# Mutating a minibinder against a YkgJ family protein

The target is a YkgJ family cysteine cluster protein from a Nitrospinota bacterium.

Target sequence: MPGSKADSRKRSKPKKGKSNLRVWKTPEQRRLEREAPQVIPMYKTNRERHLDEIQRWMDENLPPPDTPEWEALCTGCGKCCYDKVWEGDRLLLLTSACPYLEVETNRCRVYPERFEIEPMCLPIGPEIIEMGGLPEDCPYVENFPGYRGPKVVDKSLDEM

Starting binder: MRYLLELFVYYSEDRLFYRFQFLIDEDDYESAKEKAKDKAKELAKRRFGDFPNVSFVYFDGDYRDLYDKIRKTKGLMVLFGLKELKN

A model of the two together, with the target as the first chain:
């Protein structure tokens, strides 16, 4: 496969620096792939049902996404852009932040393009609510029953 | 030594990434890598159940360098990588 220029019209060749990915499959996984029929799953997992429950709460309690009312809920506190790490079963909120957050203003330097530029930036949705990734006083979750946000610690990721 | 485990889950049907970060305390890199594999499998089972055809992929370096390649992959993929944290 020839080397790729990014998003080239050529039959897609990844850049060598971007090919640091190592694919690992067990012998059992390879056997299952050989033997599995091509079947579209007919049912949801328990986690998917839980995420659907969170989505229903959002539909009933929050404005529709991509509306001015939805955007207006954000207070600009910046906390969701700070590093979060699991220690055991507890999610921690650290003092170090996403490289695109301007900590002096709590503004994202790339806000209009944040989901394209930082592929790990999560939109607010059931997944971030399930993990407890928003502060408890965030307007998007402050009325979610039983919501527990991350524990604030006075350490950066490097200090952990 | 303390390590940061970065674990990302990509599912091509939803085009979603999920990021999980875990602190791992182990004596050396190879022990941490084995523990990281175990946590990746545990997370996949706990969060996604017995999802068929899960690929587990170790990466070295910055995840952002792999994004274009990963999103062209079909199915459920769990990527995991380690970074040593220095105190």

All structures and binding changes here are computed predictions for each variant, not measurements.

## 1. Leu23Ile

Binder Leu23, in strand 2, lies against target Val85, Glu87 and Met160, and its backbone hydrogen-bonds with Trp86's. When Leu23Ile is applied, the predicted interaction weakens. The mutant cannot be placed reliably, but branching nearer the backbone may suit this spot poorly.

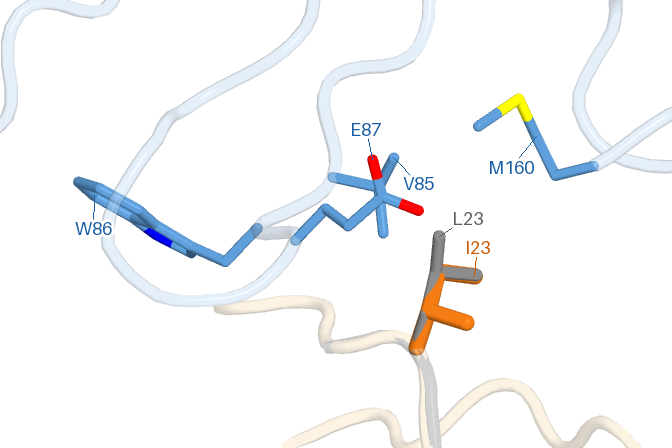
Leu23Ile near Val85, Trp86, Glu87 and Met160, with the old side chain gray, the new one orange and target residues blue. In every panel, a dashed line is a polar contact in that particular model; the text counts only contacts that most of the models share.

## 2. Arg2Gln and Phe20Val

Binder Arg2 forms a salt bridge with target Glu87 and hydrogen-bonds to Met160's backbone, while Phe20 grazes Trp86. Introduced into the running best, the pair produces a predicted loss in binding. The pose is uncertain. Glutamine cannot keep the salt bridge, though either mutation could be responsible.

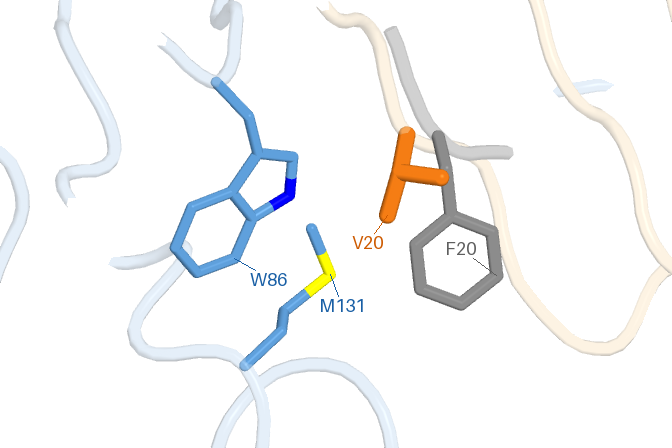
Phe20Val with target Trp86 and Met131.

## 3. Arg64Gln

Binder loop residue Arg64 pairs with target Glu118 and rests on Pro119. With Arg64Gln, binding is expected to decrease. No dependable pose emerges, but losing the charge opposite Glu118 is a plausible cause.

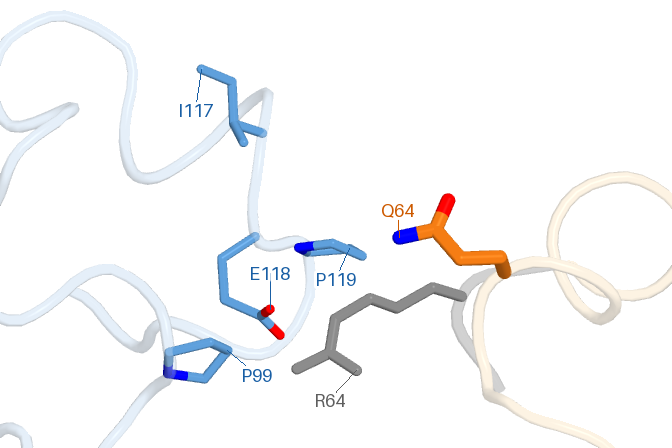
Arg64Gln with target Pro99, Ile117, Glu118 and Pro119.

## 4. Arg47Leu and Phe48Ala

Binder Arg47 and Phe48, in helix 1, both touch the target's own Arg47. The binder arginine also forms a salt bridge with target Glu130. The binding outlook for this pair is likely neutral. The placement is unreliable, so relief of charge repulsion offsetting lost contacts is only a guess.

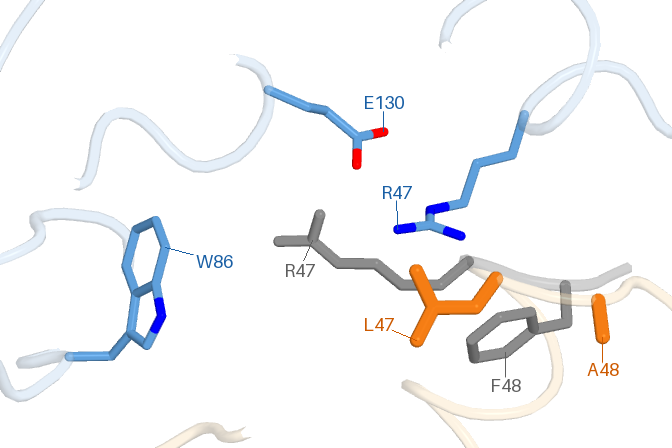
Arg47Leu and Phe48Ala with target Arg47, Trp86 and Glu130.

## 5. Tyr58Val

Binder Tyr58, in strand 3, has no consistent target contact. When Tyr58Val is applied, predicted binding stays about the same. Valine finds no partner either. The pose shifts, with binder Leu85 reaching target Met160 and binder Tyr18 losing its packing against Glu127.

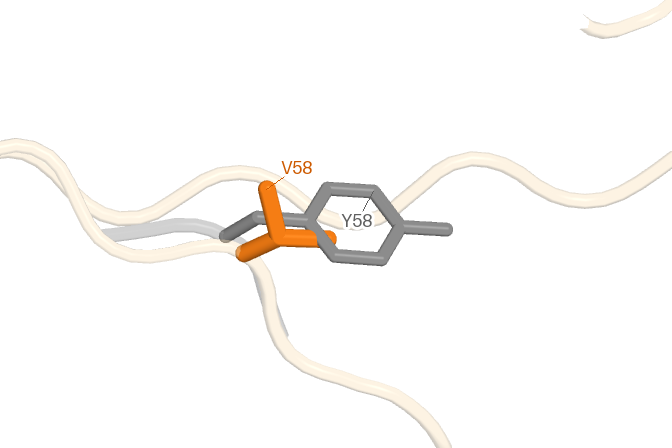
Tyr58Val, with no target residue close enough to draw.

## 6. Arg47Tyr

Binder Arg47 pairs with target Glu130 but sits close to the like-charged target Arg47. Introduced into the running best, Arg47Tyr produces a predicted gain in binding and is carried forward.

Tyrosine lies against the target arginine and hydrogen-bonds to it, in a shifted pose. It probably helps by removing repulsion while offering a broad ring for contact. Leucine also removed the charge, without a gain, but it lacks the ring and came with Phe48Ala.

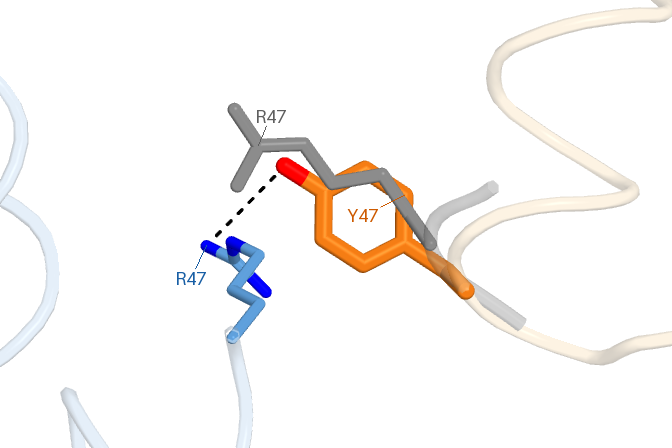
Arg47Tyr with target Arg47.

## 7. Phe51Val

Binder Phe51 occupies a loop with no lasting target contact. With Phe51Val, binding is expected to stay roughly level. Valine also makes no lasting contact. Binder Tyr47 loses its hydrogen bond as the pose moves, suggesting that this bond alone does not explain tyrosine's benefit.

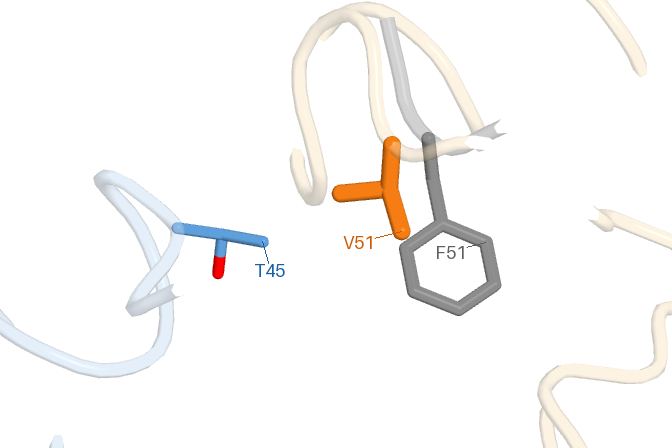
Phe51Val with target Thr45.

## 8. Arg64Gln

In the Tyr47 background, binder Arg64 still forms its salt bridge with target Glu118. The binding outlook for Arg64Gln is likely negative. The pose is again uncertain, but the same result in two backgrounds suggests that the charge pair matters.

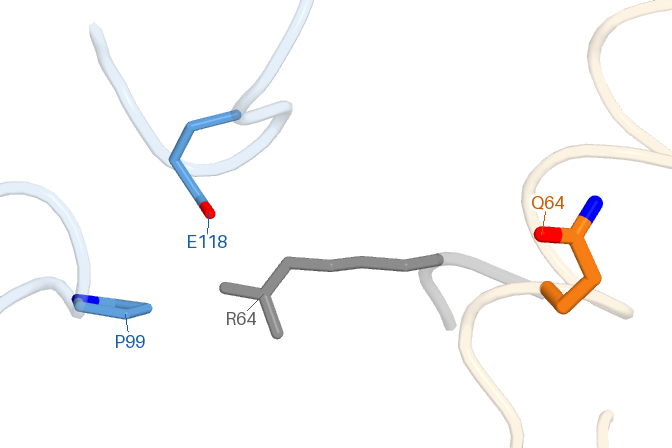
Arg64Gln with target Pro99 and Glu118.

## 9. Leu4Phe

Binder Leu4, in strand 1, makes hydrophobic contact with target Leu157. When Leu4Phe is applied, the predicted interaction weakens sharply. The mutant has no trustworthy placement. A rigid aromatic ring may be too bulky where leucine fits.

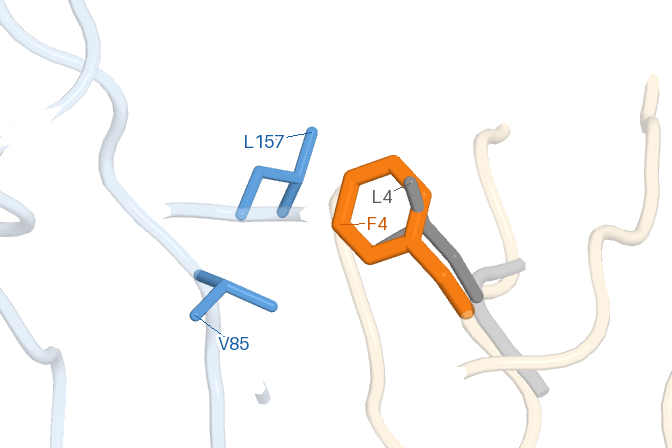
Leu4Phe with target Val85 and Leu157.

## 10. Lys74Arg

Binder loop residue Lys74 has no regular partner on the target. Introduced into the running best, Lys74Arg produces essentially no predicted change in binding. Arginine keeps the charge and likewise finds no partner, although the pose shifts and binder Tyr47's hydrogen bond drops out.

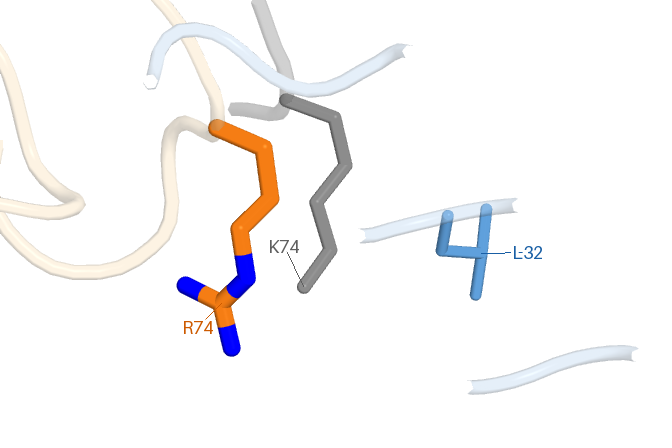
Lys74Arg with target Leu32.

## 11. Phe20Glu

Binder Phe20, in strand 2, only brushes target Trp86. With Phe20Glu, binding is expected to increase greatly, and this mutant becomes the running best.

Glutamate hydrogen-bonds to Trp86 and lies against both it and Met131. The pose adjusts, adding a salt bridge from binder Arg19 to target Glu127 and contacts from binder Glu6 and Phe8 to target Met120 and Pro119, respectively. A hydrogen-bond acceptor, which neither phenylalanine nor valine offers, probably helps seat the strand.

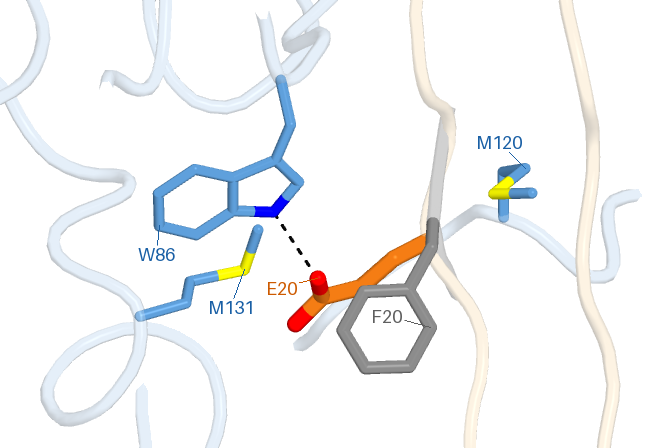
Phe20Glu with target Trp86, Met120 and Met131.

## 12. Gly49Phe and Asn87Lys

Binder loop residue Gly49 skims target Tyr43, and the terminal Asn87 lightly touches target Asp158, Glu159 and Met160. The binding outlook for the pair is likely negative.

Phe49 settles against Tyr43, but Lys87 remains marginal despite the nearby acids. The shifted pose loses the binder's Arg19 salt bridge and its Glu6 and Leu85 contacts. Those losses may outweigh the added packing, and neither mutation can be singled out.

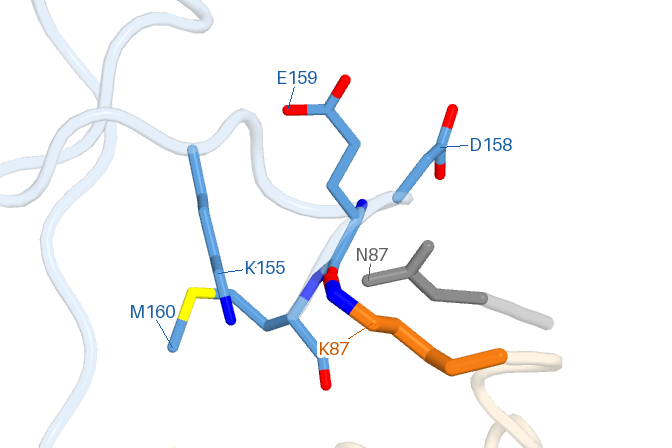
Asn87Lys with target Lys155, Asp158, Glu159 and Met160.

## 13. Leu4Phe and Leu23Phe

Binder Leu4 touches target Leu157, while Leu23 meets Val85, Glu87 and Met160. When both mutations are applied, the predicted interaction weakens severely. The pose is unresolved, though crowding is plausible. Leu4Phe alone gave a similarly large drop earlier, so this says little about Leu23Phe.

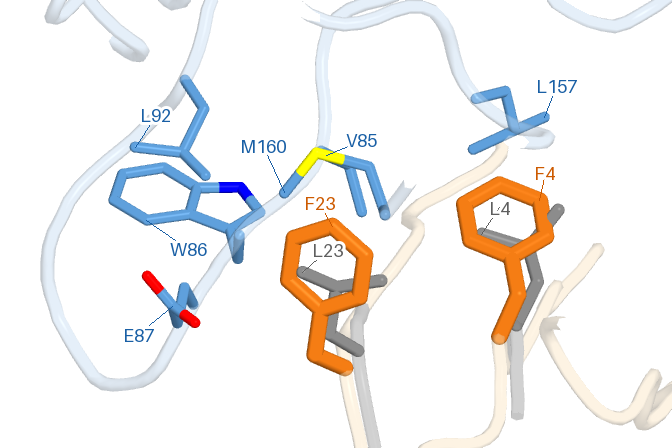
Leu4Phe and Leu23Phe with target Val85, Trp86, Glu87, Leu92, Leu157 and Met160.

## 14. Gln21Lys

Binder Gln21, in strand 2, lies against target Val85 and Met120 and pairs backbone to backbone with Trp86. Introduced into the running best, Gln21Lys produces a predicted gain in binding and is kept.

Lysine preserves those contacts through a pose shift and adds a salt bridge with target Asp83. It probably suits the site because its hydrocarbon stem covers the nonpolar residues while its tip reaches the acid.

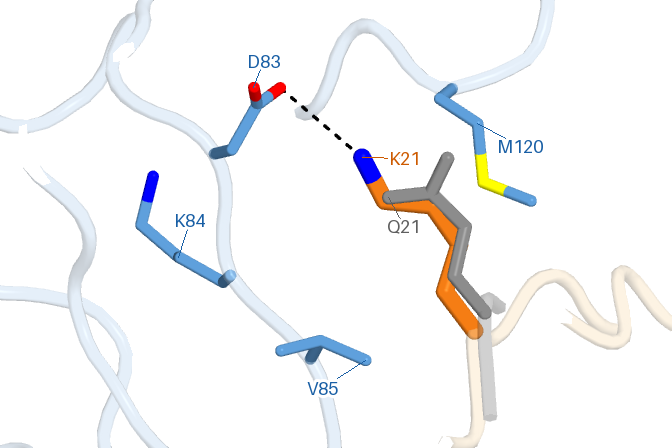
Gln21Lys with target Asp83, Lys84, Val85 and Met120.

## 15. Tyr67Asn and Leu76Ile

Binder loop residue Tyr67 rests on target Pro119 and hydrogen-bonds to Glu116's backbone. Binder Leu76, in strand 4, grazes target Val39. With both mutations, binding is expected to increase, and both are carried forward.

Asn67 has no stable contact, whereas Ile76 meets target Pro41. In the shifted pose, binder Tyr11 also reaches Pro41, Leu16 reaches Pro119 and Phe17 reaches target Arg47. This repacking may explain the gain, but the credit cannot be divided.

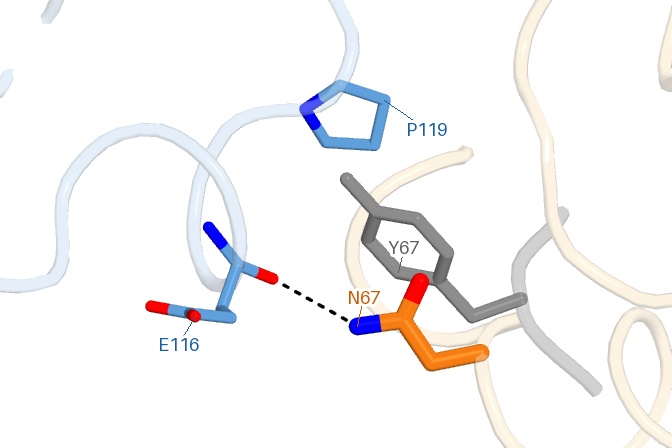
Tyr67Asn with target Glu116 and Pro119.

## 16. Arg46Asp

Binder Arg46, in helix 1, has no persistent target contact. The binding outlook for Arg46Asp is likely neutral, and the running best keeps arginine. Aspartate gains no partner, which may be why reversing the charge does little. Binder Tyr58 loses a contact with target Trp24.

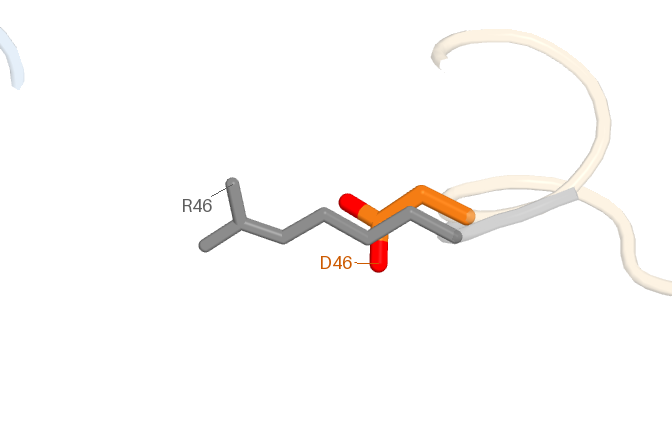
Arg46Asp, with no target residue within drawing range.

## 17. Phe17Lys and Arg46Asp

Binder Phe17, in strand 2, lies against target Arg47 and Glu48, with a backbone hydrogen bond to that arginine. Binder Arg46 has no regular partner. When both mutations are applied, the predicted interaction strengthens, and both are kept.

Lys17 only brushes target Glu127, but Asp46 now forms a salt bridge with target Arg47 and a backbone hydrogen bond to Thr45. Binder Tyr18 and Arg19 gain contacts with Glu127, while Glu20 loses some packing. Since Arg46Asp alone was neutral, replacing Phe17 may allow the shift that engages the aspartate. Phe17Lys is not tested alone.

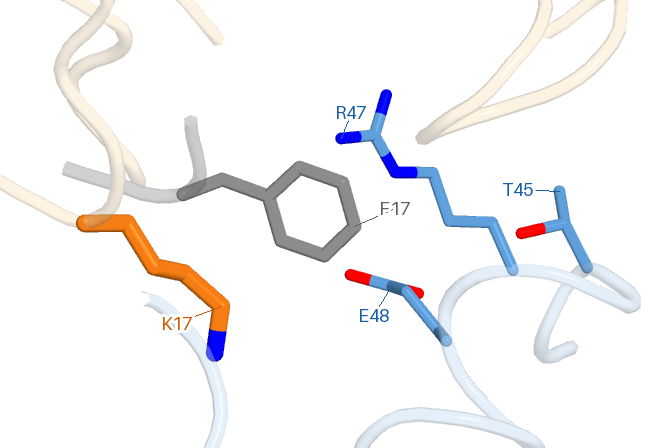
Phe17Lys with target Thr45, Arg47 and Glu48.

## What this target wants

The best design overall carries Phe17Lys, Phe20Glu, Gln21Lys, Arg46Asp, Arg47Tyr, Tyr67Asn and Leu76Ile. It is predicted to bind far better than the starting design, with a confidently modelled interface.

Final binder: MRYLLELFVYYSEDRLKYREKFLIDEDDYESAKEKAKDKAKELAKDYFGDFPNVSFVYFDGDYRDLNDKIRKTKGIMVLFGLKELKN

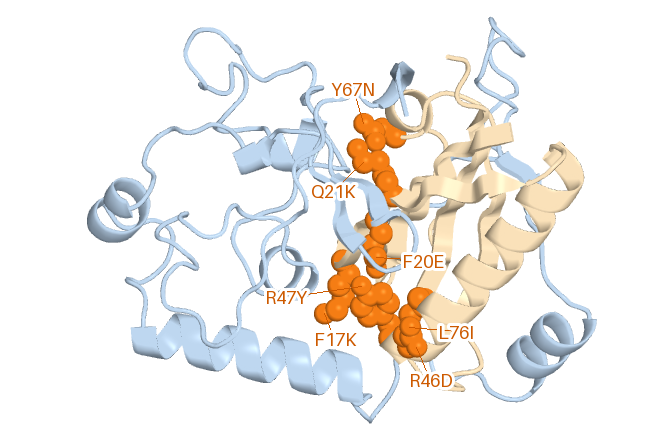
The whole final complex, with the target pale blue, the binder pale orange and side chains that differ from the start as orange spheres.

The predictions favor keeping binder strand 2 paired with target Trp86. Along it, they favor Glu20 to hydrogen-bond with that tryptophan, Lys21 to reach Asp83, and Leu23 against Val85 and Met160. Binder Leu4 suits the neighboring target Leu157.

They also favor complementary charge. Binder Arg64 pairs with target Glu118, and binder Arg2 and Arg19 pair with Glu87 and Glu127, although those two are not tested individually. Target Arg47 appears to prefer acidic or aromatic neighbors, ending up with binder Glu20, Asp46 and Tyr47.

The predictions argue against phenylalanine at binder position 4, isoleucine at 23, glutamine at 64 and a positive charge facing target Arg47. Single mutations at positions without a consistent contact make little predicted difference, though binder Phe51, Tyr58 and Lys74 all touch the target in the final pose and may no longer be so tolerant.